# Substitutions in an antibody Fv against RelE

The target is the addiction module toxin RelE from Campylobacterota: MAKIEYIPNFAKKIKKLNKKNKNLLNDIKELVKVLEKEPTTGIFLGNDIYKIRIANSSKHIGKRGGFRVITYYVDENEIIYLIEMYEKNSIENISIKKLTEIIEKEIINN

The starting Fv, numbered sequentially along each chain: VH: QVQLQHSGGGLEQPGGSLRISCAASGFFFAIQSMSWVRQAPGKGLQWVSTIGARTGAAHYADSVRGRFTVSRDTSKNMVYLQMNSLRVEDTALYYCVKISHNESFWGQGTLVTVSS VL: DIQMTQSPATLSVSPGETVTLSCRASQSVSSRLAWYRHKAGQAPMILVSGASIRASGAPARFSGSGYGTEFTLTITSLQSEDFAVYYCLQYYTSTWTFGQGTKVEVK

Predicted starting complex, target first:
Amino acid sequence: MAKIEYIPNFAKKIKKLNKKNKNLLNDIKELVKVLEKEPTTGIFLGNDIYKIRIANSSKHIGKRGGFRVITYYVDENEIIYLIEMYEKNSIENISIKKLTEIIEKEIINN
Amino acid sequence: QVQLQHSGGGLEQPGGSLRISCAASGFFFAIQSMSWVRQAPGKGLQWVSTIGARTGAAHYADSVRGRFTVSRDTSKNMVYLQMNSLRVEDTALYYCVKISHNESFWGQGTLVTVSS
Amino acid sequence: DIQMTQSPATLSVSPGETVTLSCRASQSVSSRLAWYRHKAGQAPMILVSGASIRASGAPARFSGSGYGTEFTLTITSLQSEDFAVYYCLQYYTSTWTFGQGTKVEVK
């Protein structure tokens, strides 16, 4: 079905978060299963960008208090790009402008 | 903000040719599929063609396959529809469209009239 | 190509009424179904995608449901701007297909 691609920014965030959250990769694995079934999962932010809340199983925190994952999904080739990941309180509101800059740098102009 | 600006259009004879075009801005054109949709007078919406961004794969409705060619120029943010072997039933308002899962953007449309 | 059949062809209703529009596919399109409202003189507006996901900017009175071959659009409390033609679109295959449309007109 849909192909999942991890961009460099996302990979850096996983590596950093994994140091403090030993079960992080299982949380991401569960997210990938959800996205493969329903690629538009989450809150639409505009410009084909979505925000998804997922649980932090390492700390027994539910979706509301866990991680946020930003995806970019355009129907062409059915590729779902994992853009950004953060804990609830580490970034209050990541701007569309900032997300757009990441997408342009790492997907469009790579 | 997304903008789709049409150009071309006009009157042509059956069997003739015409190219219509669409200038796009306000989104990542390089990775966005673009579509053409038309509406004949008194008729409903009809999908005509879609062109993919990365592969350049083109898909066509049966009624236009072999006669119309969709193309794109990413350096100019342009989409084109080359219409050959025109028929009277090709008379319609042609829209350039960006369709995504949660929003769609339609140009103003360009009128193509095919008559003797 | 997948054929999309809408019913009814025309619906005469009063403002404030709740209506349900139907769309049937000749074969399964899974959830790859969108609904559009097209008012004369304006660009078509997407209301629903994925059969049931209300599109950005679509009023809350619109809701979609269905899977496979049978789909519905429900409009609660019709407003003056809702008197228009409604189209379903399947985008499951690479050769997209609109339904023929349902005209919603004032009684």

All structures and binding effects here are predicted by computation, not measured.

## VH S100N and E103R

Would S100N with E103R hurt how this binder sticks to the target? No, the pair should actually help.

VH Asn100 keeps serine's hydrogen bond to target Asp48 and adds packing against Tyr73, while VH Arg103 rests on target Phe44 as glutamate did. The pose shifts: VH His101 and Asn102 lose some packing, but VH Gln32 gains hydrogen bonds to target Asp48, Tyr72 and the Tyr73 backbone. Neither substitution can be credited alone, and both enter the parent sequence, the best design so far.

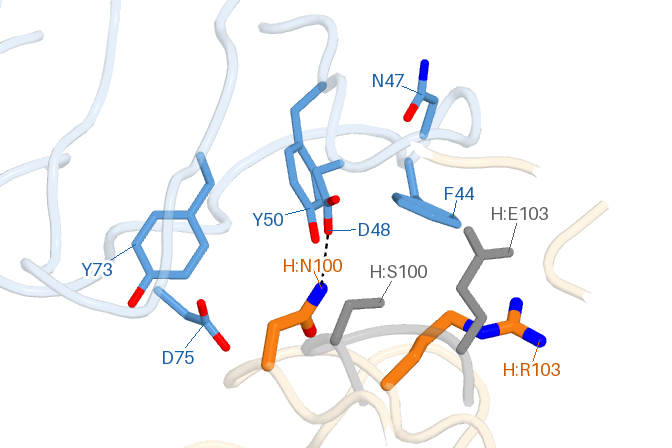
VH S100N and E103R, with old side chains gray, new ones orange, and target residues including Phe44, Asp48 and Tyr73 blue. Throughout, dashed lines are the polar contacts of just the one model drawn; the text goes by what most predictions agree on, which may be fewer bonds.

## VH F28L

Does F28L strengthen the binder's hold on the target? No, predicted binding stays roughly where it was.

Like phenylalanine, leucine at this CDR-H1 position lies against target Tyr72 and the helical residues Thr100, Ile103, Glu104 and Ile108. It stops packing against target Asn47 but keeps its backbone hydrogen bond there. This largely hydrophobic patch apparently does not require an aromatic ring. The parent sequence keeps VH Phe28.

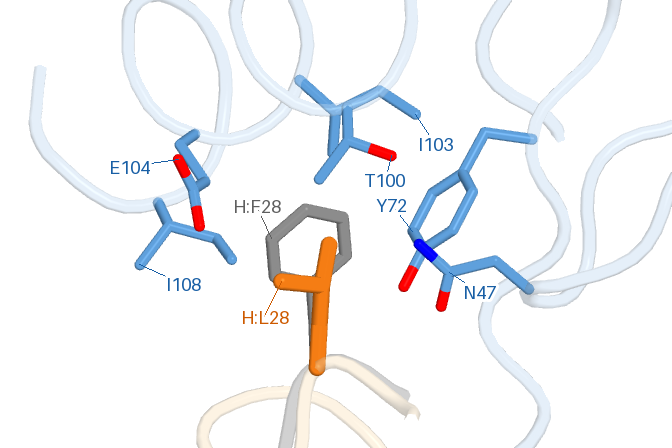
VH F28L beside target Tyr72, Ile103 and Ile108.

## VH A53G and N102W

Can the mutant with A53G and N102W out-bind the parent sequence? No, it is predicted to fall far short.

In the parent, the backbone of VH Ala53 bonds to target Glu76, and VH Asn102 sits against target Thr40 and Tyr50. The mutant cannot be placed reliably on the target, so its contacts offer no explanation, and it is set aside.

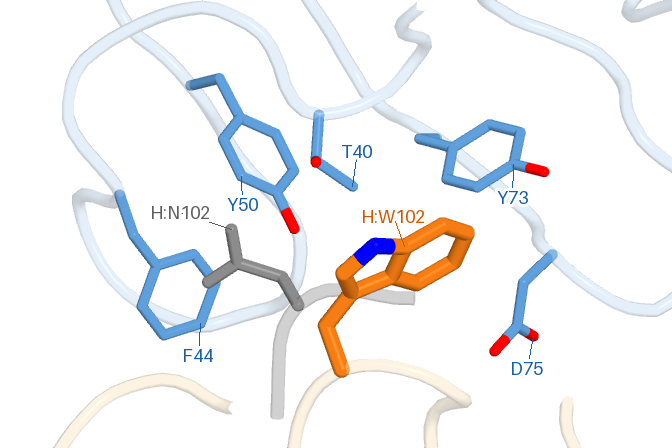
VH N102W near target Thr40, Phe44 and Tyr50.

## VH F28Y and N102Q

Might the mutant with F28Y and N102Q bind more poorly? Yes, poorer binding is expected.

VH Tyr28 hydrogen-bonds to target Glu104 but retains only Thr100 among phenylalanine's packing partners. VH Gln102 trades target Thr40 and Tyr50 for Phe44. The binder shifts, gaining contacts through VH Ala30 and Ile31 but losing the VH Gln32 hydrogen bonds. A hydroxyl may suit the hydrophobic patch poorly, though either substitution could be responsible.

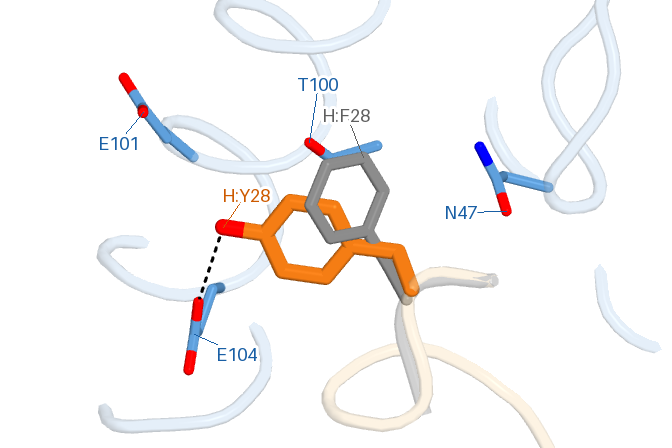
VH F28Y near target Thr100 and Glu104, with the old binder laid onto the new pose.

## VH A53G

Compare the A53G mutant with the parent sequence: which binds more tightly? The mutant does, by a large predicted margin.

Alanine and glycine make the same backbone hydrogen bond to target Glu76, so the contacts do not explain the gain. Losing the methyl group may let CDR-H2 settle more comfortably. A53G is carried forward, and its success implicates VH Trp102 in the earlier pair's failure.

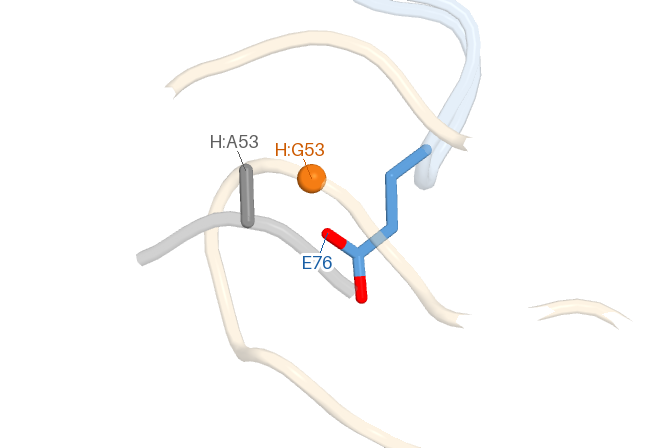
VH A53G beside target Glu76.

## VH G53E

Would G53E hurt how the binder sticks? Yes, it is predicted to hurt badly.

VH Gly53 bonds through its backbone to target Glu76, whereas the mutant finds no convincing binding arrangement. Glutamate plausibly crowds this close approach and repels the acidic target residue.

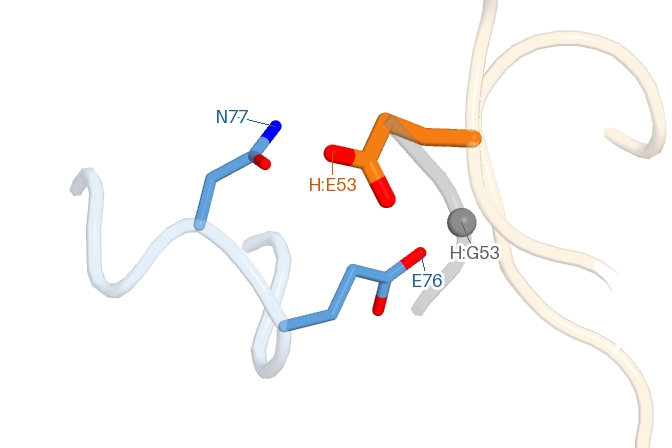
VH G53E near target Glu76 and Asn77.

## VH F27M and F28I

Do F27M and F28I together strengthen the binder's hold? No, predicted binding gets much weaker.

VH Phe27 only grazes target Asn47 and Asp48, and methionine grazes Asn47 alone. VH Ile28 no longer reaches target Glu104 or Ile108, and VH Ile31 leaves target Tyr72 and Ile108. New contacts from VH Ala30 and Arg54 apparently fail to offset this thinner packing, though the two substitutions' effects cannot be separated.

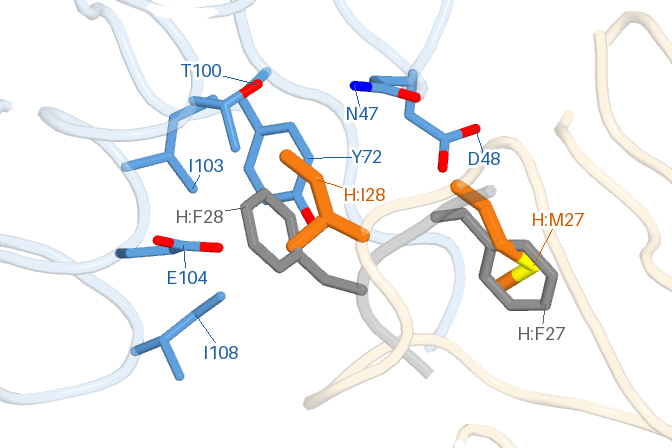
VH F27M and F28I with target Asn47, Tyr72, Ile103 and Ile108.

## VH I99G and N102V

Can the mutant with I99G and N102V out-bind the parent sequence? Yes, it is predicted to.

VH residue 99 only brushes target Asp75, before and after. VH Val102 stays against target Thr40, giving up asparagine's bond to that backbone and its packing with Tyr50. VH Asn100 loses its bonds to target Asp48 and Tyr50 and swaps packing for a hydrogen bond at Tyr73, while VH Arg103 bonds to target Tyr50. Glycine's flexibility may allow this CDR-H3 rearrangement. Both substitutions are kept.

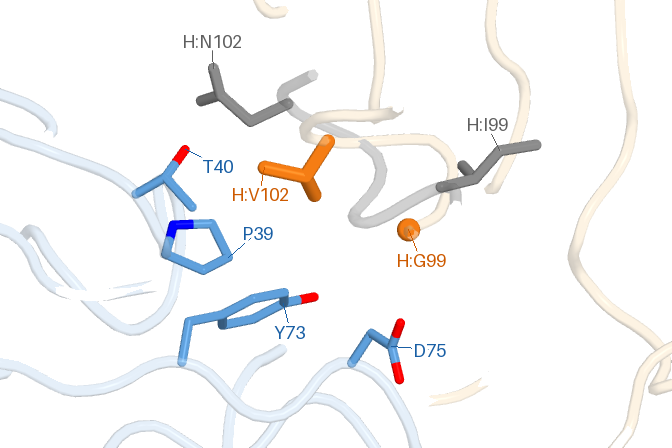
VH I99G and N102V near target Thr40 and Asp75, with the old binder laid onto the new pose.

## VH N100S and R103E

Might the mutant with N100S and R103E bind more poorly? No, binding is expected to be similar.

VH Ser100 has no lasting target contact, and VH Glu103 keeps target Phe44 but not the Tyr50 bond. Fresh packing by VL Arg32 against target Glu78 and VL Ser56 against target Phe44 may compensate. The earlier benefit of VH Asn100 and Arg103 thus seems to depend on context, but they remain in the parent sequence.

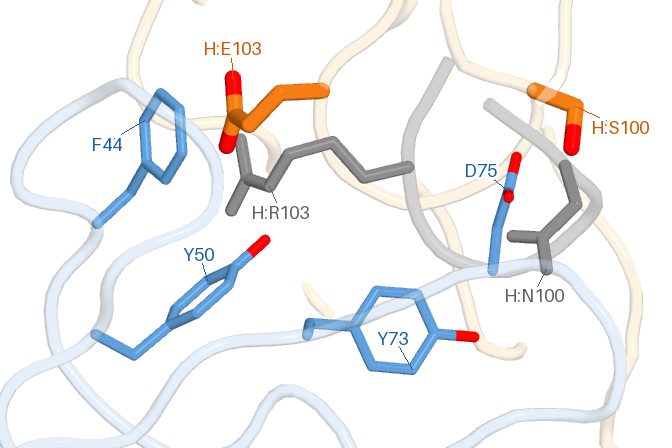
VH N100S and R103E with target Phe44, Tyr50 and Tyr73.

## VH S33N

Which binds more tightly, the S33N mutant or the parent sequence? The parent does, by a wide computed margin.

VH Ser33 hydrogen-bonds to target Asp75 through both backbone and side chain. With asparagine, no dependable complex emerges. The longer side chain, although still polar, may not fit that short-range geometry.

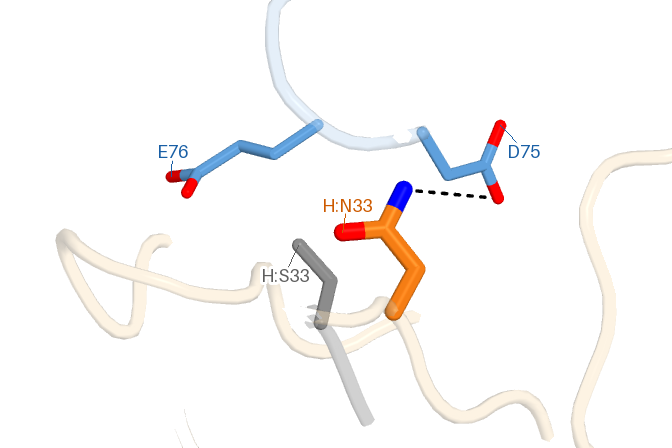
VH S33N beside target Asp75 and Glu76.

## VH F105V

Would F105V hurt how the binder sticks? Yes, a severe loss is predicted.

VH Phe105 lies against target Phe44, and the valine mutant has no trustworthy placement. Valine is probably too short to replace this aromatic contact, and it may also support CDR-H3 less well.

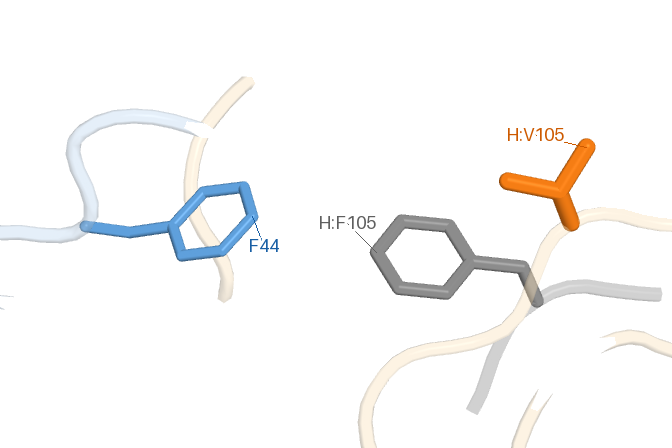
VH F105V beside target Phe44.

## VH G26K and R54F

Do G26K and R54F strengthen the binder's hold? No, modelled binding becomes far weaker.

In the parent, VH Gly26 skims target Asn47, and VH Arg54 bonds to target Tyr81 and, through its backbone, to Glu76. Phenylalanine cannot supply the side-chain bond, and lysine might strain CDR-H1, but the mutant's position is too uncertain to assign blame.

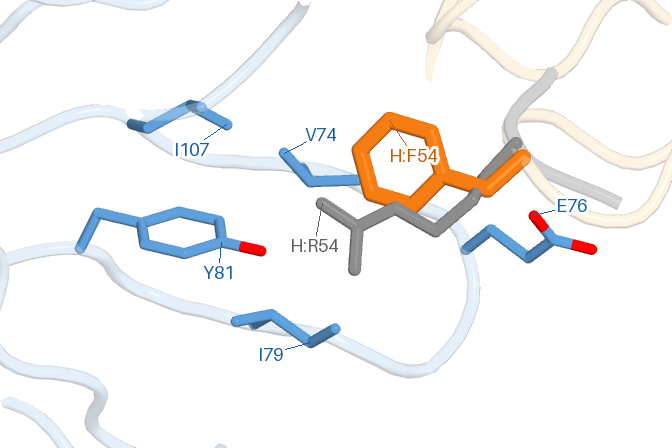
VH R54F near target Glu76, Tyr81 and Ile107, with the mutant laid onto the earlier design's pose.

## VH N100Y

Can the N100Y mutant out-bind the parent sequence? No, its predicted binding falls far short.

VH Asn100 hydrogen-bonds to target Tyr73. Tyrosine instead packs against target Asp75 and forms hydrogen bonds with Asp75 and Glu76. These contacts alone do not explain the loss, but accommodating the ring may distort the loop.

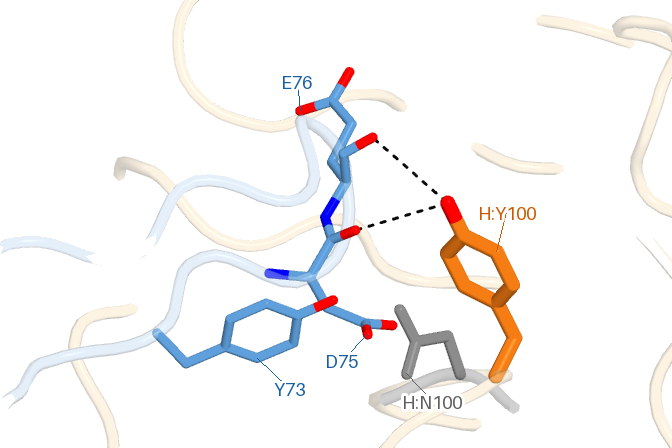
VH N100Y with target Tyr73, Asp75 and Glu76.

## VH R54T

Might the R54T mutant bind more poorly? Yes, much poorer binding is expected.

VH Thr54 keeps the backbone bond to target Glu76 but loses arginine's bond to Tyr81, and VH Ile31 lifts off target Val74. The position seems to need a long hydrogen-bond donor.

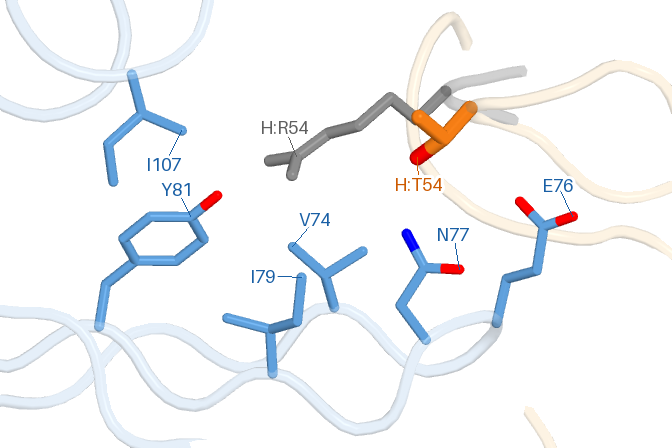
VH R54T near target Val74, Glu76 and Tyr81.

## VH N100K

Compare the N100K mutant with the parent sequence: which binds more tightly? The parent is predicted to, by far.

VH Lys100 exchanges the target Tyr73 bond for a backbone bond to Asp75 and packing against Glu76, forming no salt bridge with either acid. Backbone bonds appear elsewhere, but the losses include VH Gln32's bond to target Asp48. As with tyrosine, a larger side chain appears to unsettle its neighbours.

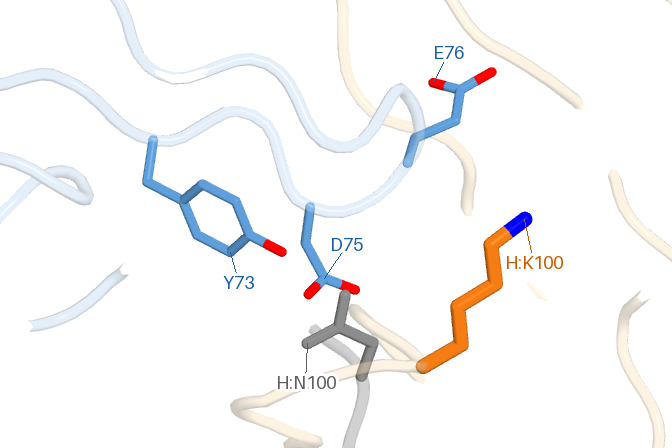
VH N100K with target Tyr73, Asp75 and Glu76.

## VH S33Y

Would S33Y hurt how the binder sticks? Yes, it is predicted to hurt greatly.

VH Tyr33 lies against target Val74 and Glu76 but forfeits serine's bonds to Asp75. VH Gln32, Arg54 and Thr55 also lose bonds to this target loop, although VH Asn100 and His101 gain some. As with asparagine, the likely problem is size.

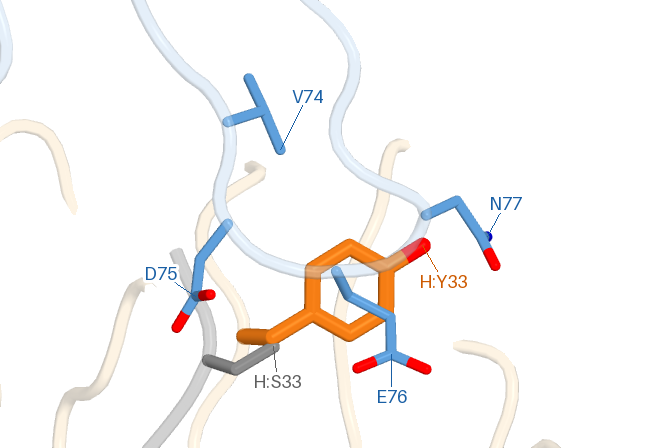
VH S33Y beside target Val74, Asp75 and Glu76.

## VH V102W

Does V102W strengthen the binder's hold? Yes, predicted binding is stronger.

VH Val102 touches only target Thr40, whereas the broad indole also covers Glu38 and Pro39, which probably explains the gain. V102W is kept. This design differs from the far poorer A53G and N102W mutant only in having glycine for isoleucine at VH 99, suggesting that tryptophan needs the room or flexibility glycine provides.

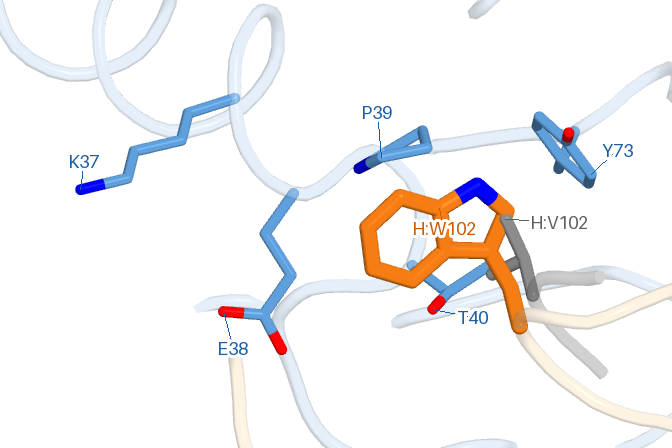
VH V102W with target Glu38, Pro39 and Thr40.

## VH Q32V and N100V

Can the mutant with Q32V and N100V out-bind the parent sequence? No, it is expected to fall far short.

VH Gln32 hydrogen-bonds to target Asp48, Tyr72 and the backbones of Tyr73 and Asp75, while valine there makes no stable contact. VH Val100 swaps the target Tyr73 bond for a backbone bond to Asp75, which VH Ser33 releases. Dismantling this polar network probably causes the loss, though neither substitution is tested alone.

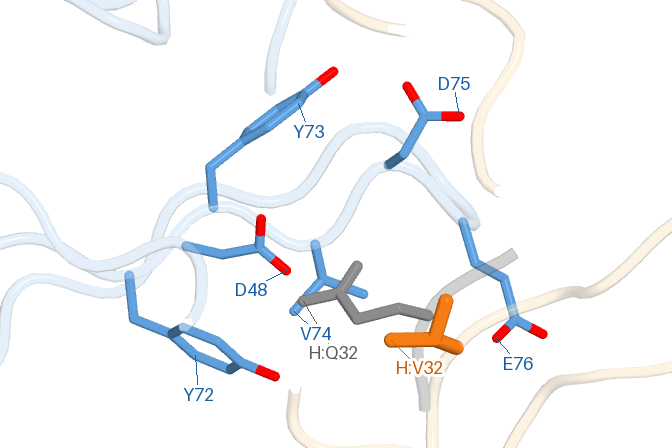
VH Q32V among target Asp48, Tyr72, Tyr73 and Asp75.

## What this target wants from a binder

The best design carries VH A53G, I99G, S100N, N102W and E103R. Its interface is confidently modelled, and it is predicted to bind far better than the starting Fv.

Its sequence is: VH: QVQLQHSGGGLEQPGGSLRISCAASGFFFAIQSMSWVRQAPGKGLQWVSTIGGRTGAAHYADSVRGRFTVSRDTSKNMVYLQMNSLRVEDTALYYCVKGNHWRSFWGQGTLVTVSS VL: DIQMTQSPATLSVSPGETVTLSCRASQSVSSRLAWYRHKAGQAPMILVSGASIRASGAPARFSGSGYGTEFTLTITSLQSEDFAVYYCLQYYTSTWTFGQGTKVEVK

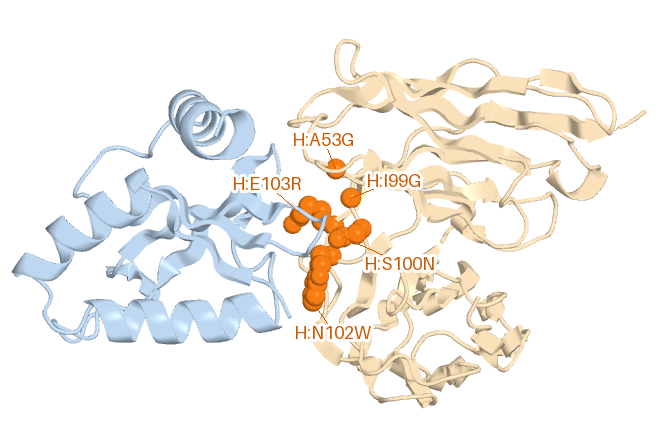
The final complex, with the target pale blue, the binder pale orange and side chains that differ from the start as orange spheres.

The predictions favor a polar centre flanked by hydrophobic packing, supplied mostly by VH. At the centre, VH Gln32 and a small Ser33 hydrogen-bond to the target stretch from Tyr72 to Asp75, and VH Lys98 pairs with target Asp48. VH residues 53 to 55 hold target Glu76, doing best with glycine at 53 and a long donor, arginine, at 54. VH 100 suits a compact polar residue, asparagine or serine.

On one flank, phenylalanine or leucine at VH 28 covers target Tyr72 and the helix bearing Ile103 and Ile108. On the other, VH Phe105 meets target Phe44, and VH Trp102, accompanied by Gly99, covers target Glu38 to Thr40.

The predictions disfavor larger residues at VH 33, tyrosine or lysine at 100, glutamate at 53, shorter side chains at 54 or 105, tryptophan at 102 while isoleucine remains at 99, and removing the polar groups at 32 and 100 together.